A protein surface rich in arginine, lysine and serine poses an awkward chemical problem. Water already solvates these side chains well, so a binder has to replace the interactions it displaces while finding enough nonpolar surface to bury. The target here was an AlpA family transcriptional regulator from Pseudomonadota, possibly a single domain of it, and the binder was a helical miniprotein of 84 residues.

Target sequence: MKVDVNDIEGLRLLRIDSVLALLPIARSSWYRGIQDGRYPKPVKISSRSSAWRSSDIKELIEQLGNEN

Starting binder: MPSEKEVAEATELILKVFKENGVEVAPGDAEDAAKNLLEEMEENPEASIEETAKDLYPVLVIVGGPKEKTFEPAKRVVEILAAQ

Structure prediction before any mutation:
């Protein structure tokens, strides 16, 4: 079994539009939540954009479902 | 919803003004900030320059800039766009 392949299977980087498709809130609300520490911080892509790990977004959505 | 042309022009303005103030902003991050700024200006046309810059500021702090260096160029960007 190739452990490295399995370790990254399903990991994706999501740009802001993809994040907002999964968590349909205003763009400004997303960034305010990051600033307030409620939402995950992005990673920088070498192509000069910010993106979010899909696992972080999944964890956030699960957390939000549990808190309500 | 802002046009692609409006987004491109605001993106270049953000890059230029922040670079002039010693703050490097990644072009993709500047585009995201431009979209956020233009959407906020359309939704809140009566907001002051400072109020509008507060919405640009969180995007720029999160994606690239020291907090103490980003608010003044954010205000300058808003001033220029509002004058157009």
């Amino acid at each position: 079994m190739k452990v490295d392949v399995n370790d990254i299977e399903g990991l994706r980087l999501l740009r802001i539009d993809s994040v907002l498709a999964l968590l349909p809130i205003a763009r400004s609300s997303w960034y305010r939540g990051i600033q307030d520490g409620r939402y995950p911080k992005p990673v920088k892509i070498s192509s000069r954009s910010s993106a979010w790990r899909s696992s972080d977004i999944k964890e956030l959505i699960e957390q939000l479902g549990n808190e309500n | 919803m802002p046009s692609e042309k409006e987004v491109a022009e605001a993106t270049e303005l953000i890059l230029k003004v922040f670079k002039e103030n010693g703050v490097e902003v990644a072009p993709g991050d500047a585009e995201d900030a431009a979209k956020n700024l233009l959407e906020e200006m359309e939704e809140n046309p009566e907001a002051s320059i400072e109020e509008t810059a507060k919405d640009l500021y969180p995007v720029l702090v999160i994606v690239g800039g020291p907090k103490e260096k980003t608010f003044e160029p954010a205000k300058r960007v808003v001033e220029i766009l509002a004058a157009q």

All structures and changes in binding were computed, and none was confirmed by measurement. Each design was made from the best one so far, called the template.

## Design 1: Positions 55 and 63

With D55W/V63Q, the binder's predicted hold on the target was essentially unchanged. On helix 3, an acid became a large aromatic and a valine became a polar amide. Neither this design nor the start could be placed reliably on the target, so contacts offered no explanation. The start remained the template.

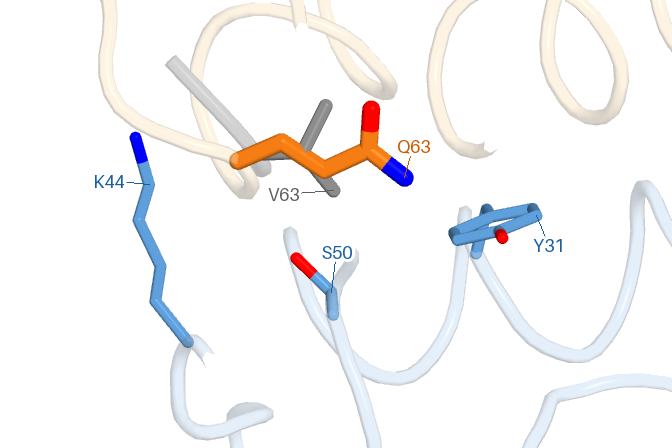
V63Q near target Tyr31, Lys44 and Ser50, with the old side chain gray, the new one orange and target residues blue. Dashes in these pictures mark polar contacts in a single prediction; the text follows the consensus of the predictions, so the two can differ.

## Design 2: Lysine at 29

D29K was evaluated for its effect on binding, and the prediction was unfavorable. It reversed a charge near the beginning of helix 2. A lysine might be unwelcome beside a basic target, but without a dependable binding geometry that was only a guess.

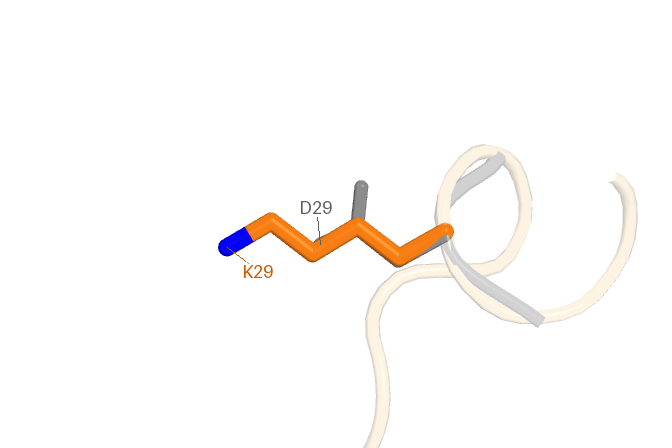
D29K, with the old binder laid onto the new pose and no target residue near enough to draw.

## Design 3: Two acids on helix 2

Against the target, D29A/E39K made for a worse predicted binder. Removing one acid and reversing another again made helix 2 more positive. The placement stayed uncertain, and neither edit could be blamed alone.

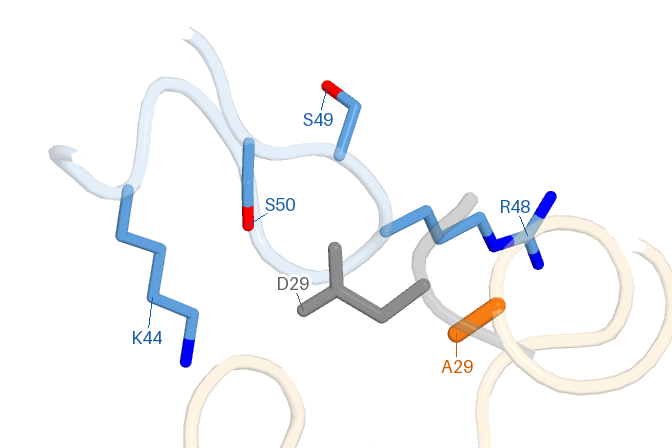
D29A with target Lys44, Arg48, Ser49 and Ser50.

## Design 4: Glutamate at 55

As I read the prediction, D55E was a non-event for binding. The edit kept the negative charge on helix 3 and lengthened its reach by one carbon. No well-defined complex emerged, and the template stayed as it was.

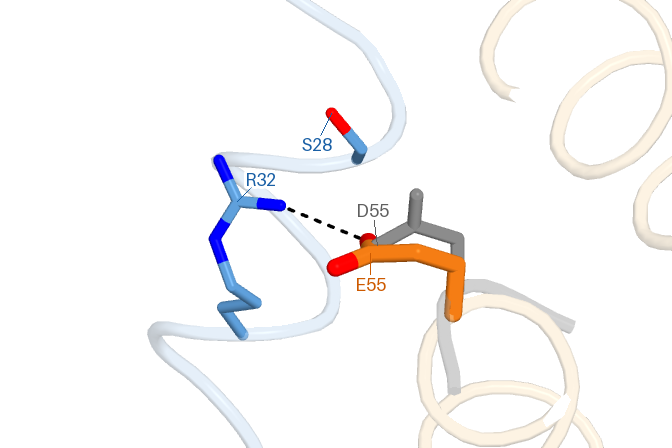
D55E with target Ser28 and Arg32.

## Design 5: Two smaller side chains

There was reason to expect that A26G/V63A made binding stronger. The binder now took up a credible position, with Gly26, in the loop before helix 2, grazing target Ser47 and Arg48, and Ala63 lightly touching target Lys44 and Ser50.

Such faint contacts hardly explained the gain. Smaller side chains or a more flexible loop may have let the helices settle, but the edits were not tried separately. Both went into the new template.

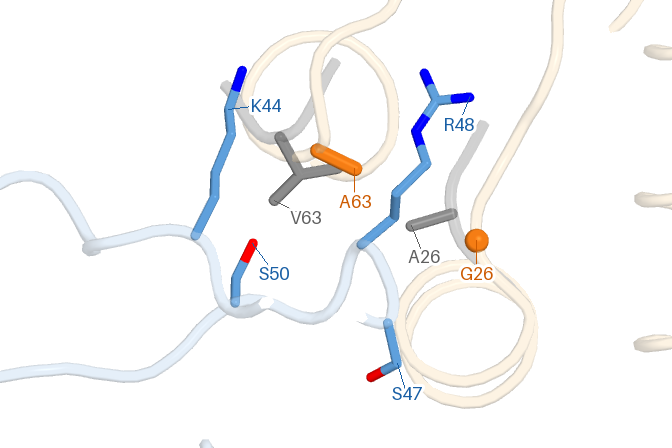
A26G/V63A with target Lys44, Ser47, Arg48 and Ser50.

## Design 6: Asparagine at 55

If tested, D55N was expected to come out level with the template. Binder Asp55 had formed a salt bridge with target Arg32, whereas the neutral asparagine only brushed target Ser28 and Arg32. The bridge was apparently worth little, as is common when water competes for both charges. Asp55 stayed.

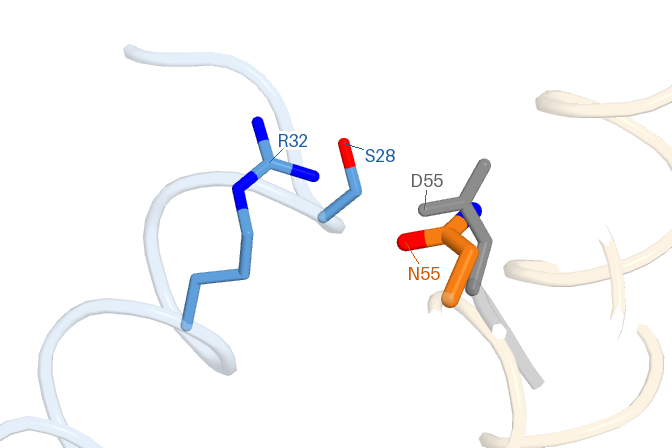
D55N with target Ser28 and Arg32.

## Design 7: Aspartate at 40

With E40D, the modelled grip on the target stayed about the same. Glu40 on helix 2 had rested against target Ser28 and hydrogen-bonded to it, while the shorter aspartate made no lasting contact. A backbone hydrogen bond appeared between binder Asp29 and target Arg48 and may have offset the loss. The edit was not kept.

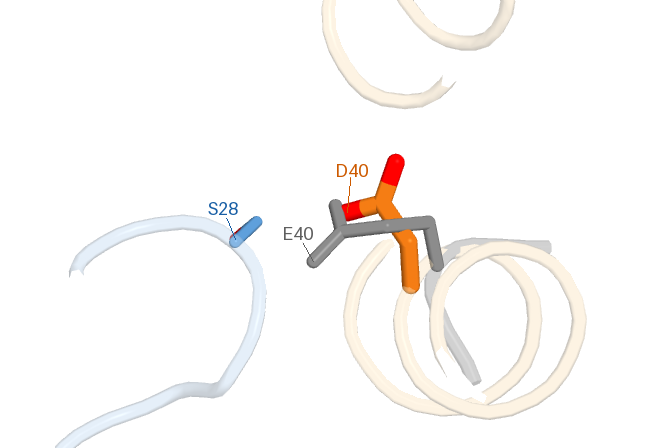
E40D with target Ser28.

## Design 8: Moving a proline

P27A/E39P was assessed, and the computed verdict was unfavorable. Binder Pro27 had only skimmed target Ser47, but Glu39 had made a salt bridge with target Arg27. After the edits, the binder had no reliable placement. Proline suits the start of a helix and tends to disrupt later turns, so Pro39 could have cost both the bridge and the shape of helix 2, although its effect was not isolated.

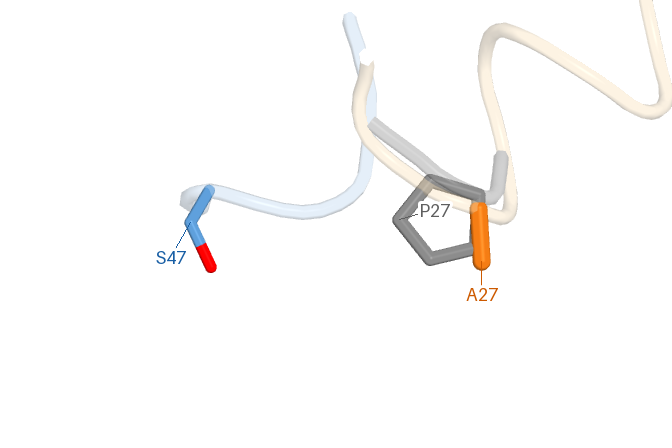
P27A with target Ser47.

## Design 9: Leucine at 29

Against the target, D29L made for a far worse binder in the prediction. Binder Asp29 had lain against target Ser49 and hydrogen-bonded to both the backbone and side chain of target Ser50. With leucine, the complex was no longer well defined.

Leucine branches much as aspartate does, but its side chain cannot accept hydrogen bonds. Along with the earlier lysine and alanine designs, this suggested that the target strand favored a carboxylate here.

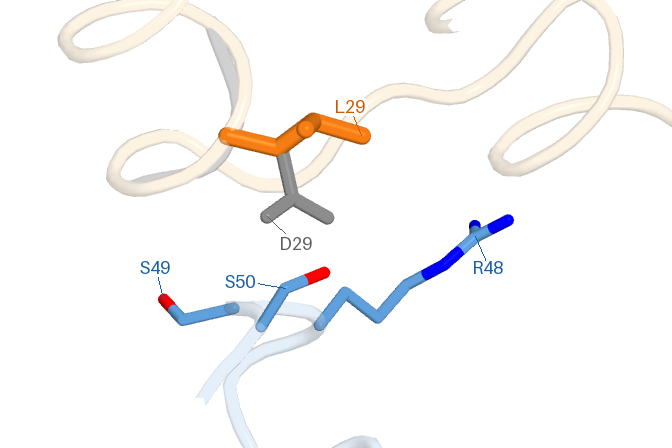
D29L laid onto the earlier design's pose, with target Arg48, Ser49 and Ser50.

## Design 10: Two glycines

To my eye, G26N/G28R was a predicted loss for binding. Binder Gly26 had sat at the fringe of target Ser47 and Arg48, and Gly28 at the fringe of target Arg15 and Ser49. The larger residues left the binder without a convincing position. Crowding or repulsion between arginines could have been responsible, but the paired edits left the cause open.

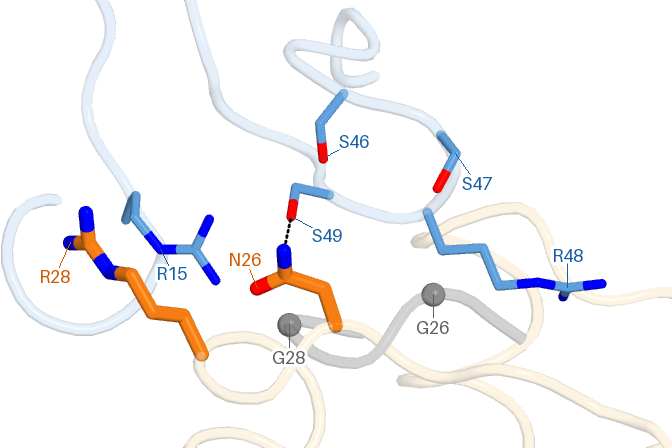
G26N/G28R with target Arg15, Ser47, Arg48 and Ser49.

## Design 11: Tryptophan at 35

There were grounds to expect that K35W made binding neither stronger nor weaker. Lys35 on helix 2 had formed a salt bridge with target Asp17 and leaned on target Arg27, which the tryptophan scarcely reached. Binder Asp29 again gained a backbone hydrogen bond with target Arg48. Either that compensated or the lysine had contributed little, and the template kept Lys35.

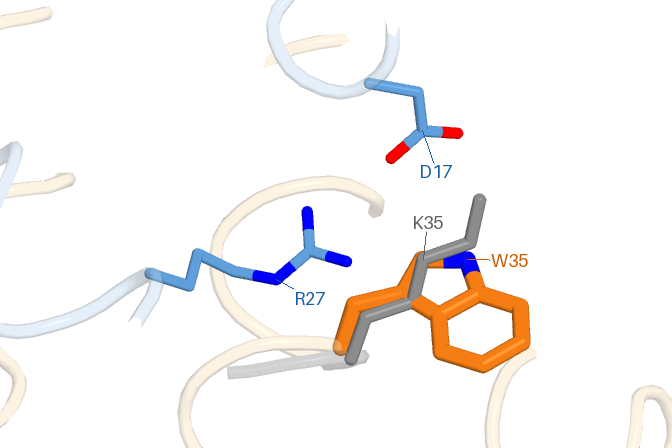
K35W with target Asp17 and Arg27.

## Design 12: Positions 39 and 62

Put to a test, E39L/I62P was expected to fall far behind the template. Binder Glu39 had paired with target Arg27, and Ile62 on helix 3 had nestled against a nonpolar patch formed by target Tyr31, Ile34 and Pro42. The edited binder could not be docked with any certainty. Lost charge, lost packing and a proline-distorted helix were all plausible contributors.

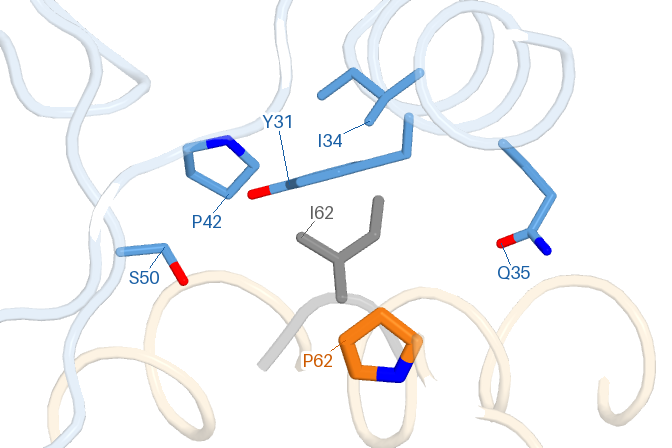
I62P laid onto the earlier design's pose, with target Tyr31, Ile34, Gln35, Pro42 and Ser50.

## Design 13: Arginine at 39

With E39R, the predicted hold loosened. The edit replaced the acidic partner of target Arg27 with another positive charge, and the binding geometry became uncertain. This single edit supported what the paired lysine, proline and leucine edits could only suggest, that binder position 39 preferred an acid.

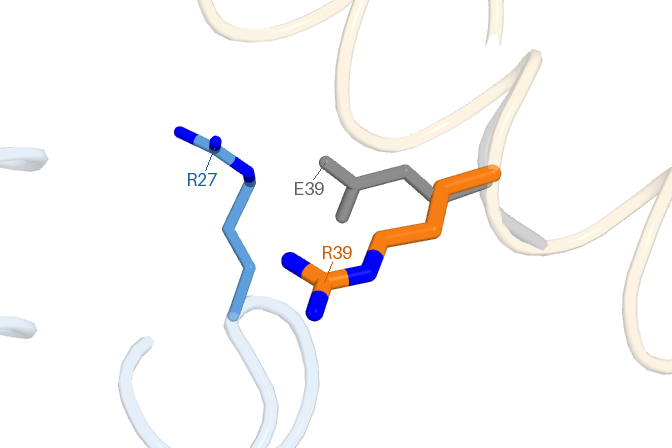
E39R laid onto the earlier design's pose, with target Arg27.

## Design 14: Phenylalanine at 63

A63F was evaluated, and the computed call was strongly favorable. Where Ala63 had hardly reached target Lys44 and Ser50, phenylalanine packed against target Tyr31 and Ser50 and made a backbone hydrogen bond to target Lys44. Binder Gly28 and Asp29 also gained backbone hydrogen bonds with target Arg48, and binder Asp32 settled against target Ile16.

The ring probably filled space that alanine had left empty. Valine and glutamine had appeared here only in poorly defined complexes, though with other differences in sequence, so aromatic shape may have mattered beyond size. Phe63 joined the template.

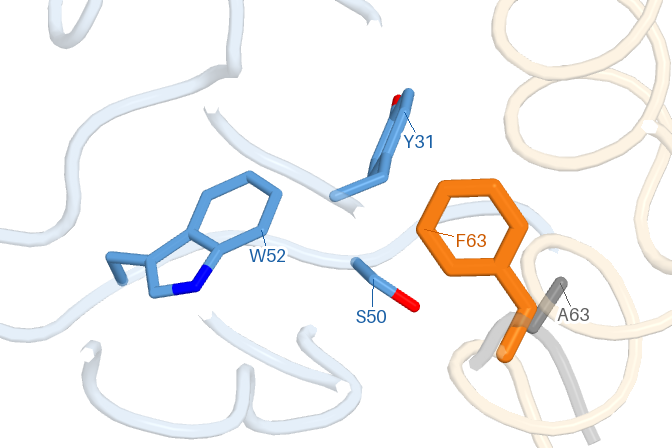
A63F with target Tyr31, Ser50 and Trp52.

## Design 15: Threonine at 62

Against the target, I62T made for a much poorer predicted binder. Like isoleucine, threonine touched target Tyr31, Ile34 and Pro42, and it even added a hydrogen bond to target Gln35. Nearby, binder Pro58 shifted from target Gln35 to Tyr31, binder Val61 met target Gln35, and binder Asn36 lost its packing against target Tyr31.

The contacts alone did not account for so large a drop. A smaller, polar side chain probably covered the nonpolar patch less well and paid to shed water from its hydroxyl. Ile62 stayed.

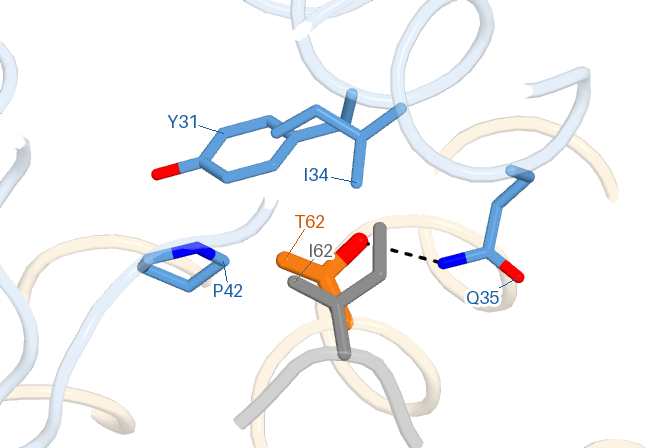
I62T with target Tyr31, Ile34, Gln35 and Pro42.

## Design 16: Asparagine at 58

The way I saw it, P58N was a large predicted gain for binding. Pro58 on helix 3 had simply rested against target Gln35. Asparagine kept that contact and added a hydrogen bond, although binder Asn36 stopped packing against target Ser28.

An amide can both donate and accept hydrogen bonds, which makes it a natural partner for glutamine. Removing proline may also have relaxed the helix. Asn58 was carried forward.

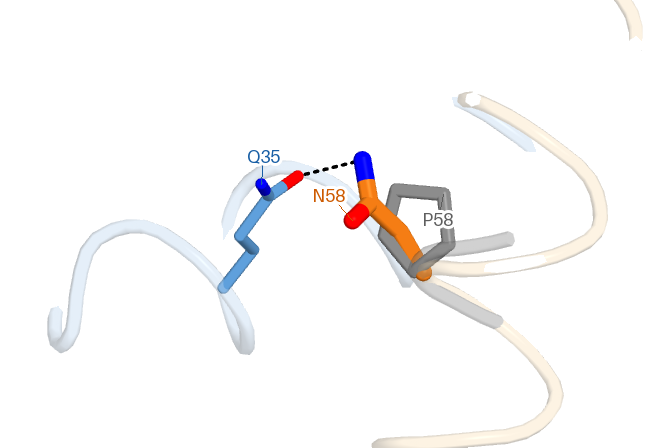
P58N with target Gln35.

## Design 17: Positions 28 and 32

There was reason to expect that G28N/D32V made binding much weaker. On helix 2, Asn28 replaced glycine's glancing contacts with a backbone hydrogen bond to target Arg48 and packing against target Ser49. Val32 touched target Ile16 but gave up the salt bridge from Asp32 to target Arg15.

Elsewhere, binder Asn58 gained a hydrogen bond to the backbone of target Tyr31, binder Phe63 reached target Pro42, and binder Asn36 lost its bond to the backbone of target Ser28. The lost polar interactions may have outweighed the additions, but neither edit was isolated. Both were dropped.

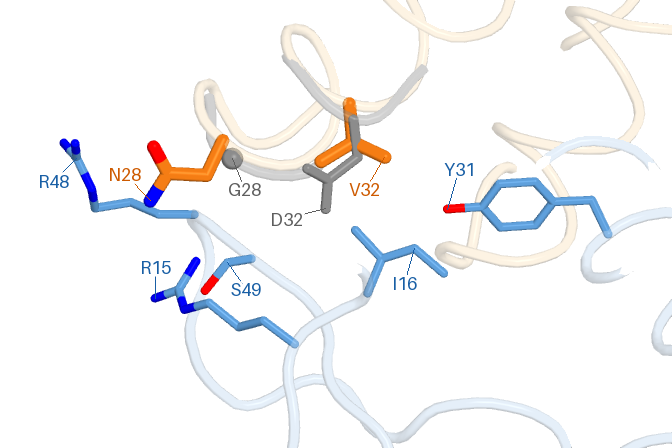
G28N/D32V with target Arg15, Ile16, Tyr31, Arg48 and Ser49.

## Design 18: Positions 1 and 55

If tested, M1Q/D55R was expected to run about even with the template. Neither methionine nor glutamine at the binder's N-terminus engaged the target, and by now Asp55 had no stable contact either. Arg55 put a like charge near target Arg32, and binder Glu40 lost its hydrogen bond to target Ser28. Position 55 seemed peripheral enough to tolerate either charge, and the template was retained.

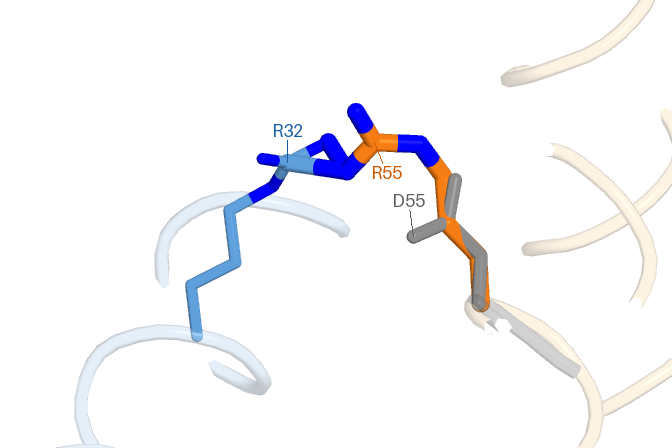
D55R with target Arg32.

## Design 19: Isoleucine at 27

With P27I, the computed hold on the target was about the same. Proline and isoleucine both lay against target Arg48 from the start of helix 2, presumably offering similar nonpolar surfaces. Pro27 stayed.

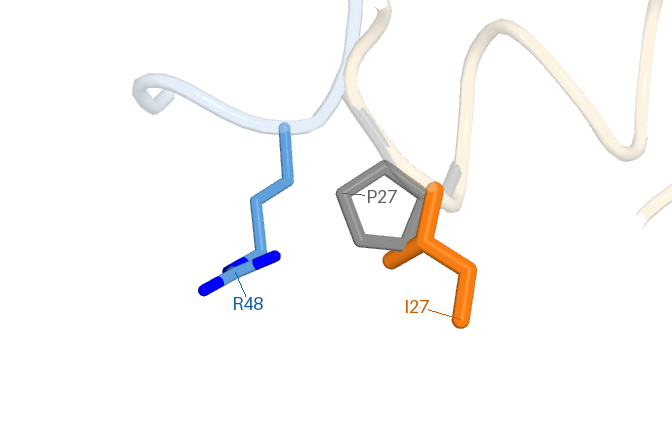
P27I with target Arg48.

## What this target wants

The best overall was Design 16, which differed from the start by A26G/P58N/V63F and was predicted to bind far better.

Final binder: MPSEKEVAEATELILKVFKENGVEVGPGDAEDAAKNLLEEMEENPEASIEETAKDLYNVLVIFGGPKEKTFEPAKRVVEILAAQ

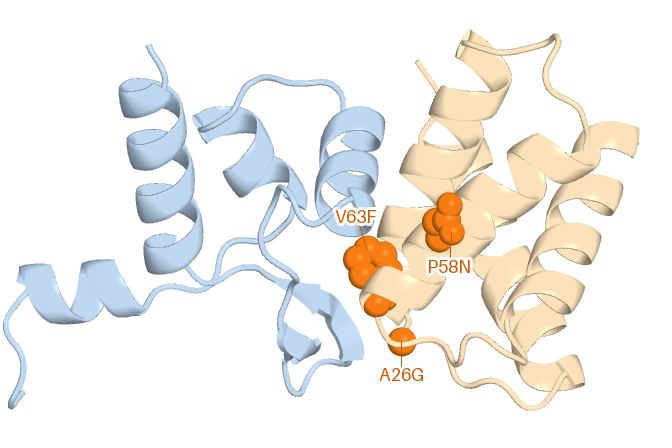
The final complex, with the target pale blue, the binder pale orange and side chains that differ from the start as orange spheres.

On binder helix 3, the predictions favored nonpolar packing around target Tyr31, supplied by Val59, Ile62 and Phe63. Position 62 did best with a hydrophobic side chain that also covered target Ile34 and Pro42, and position 63 with an aromatic ring. Beside them, an amide at 58 suited target Gln35.

On helix 2, they favored precisely placed acids: Asp29 for target Lys44 and Ser50, Glu39 for target Arg27 and, less certainly, Asp32 for target Arg15. Binder Asn36 contacted target Arg27, Ser28 and Tyr31 but was never varied. Glycines at binder positions 26 and 28 looked preferable, on the evidence of paired edits only, while 27, 35, 40 and 55 tolerated at least some change.

The predictions argued against removing or reversing the acids at 29 and 39, against a polar residue at 62 even when it added a hydrogen bond, and probably against proline within either binding helix.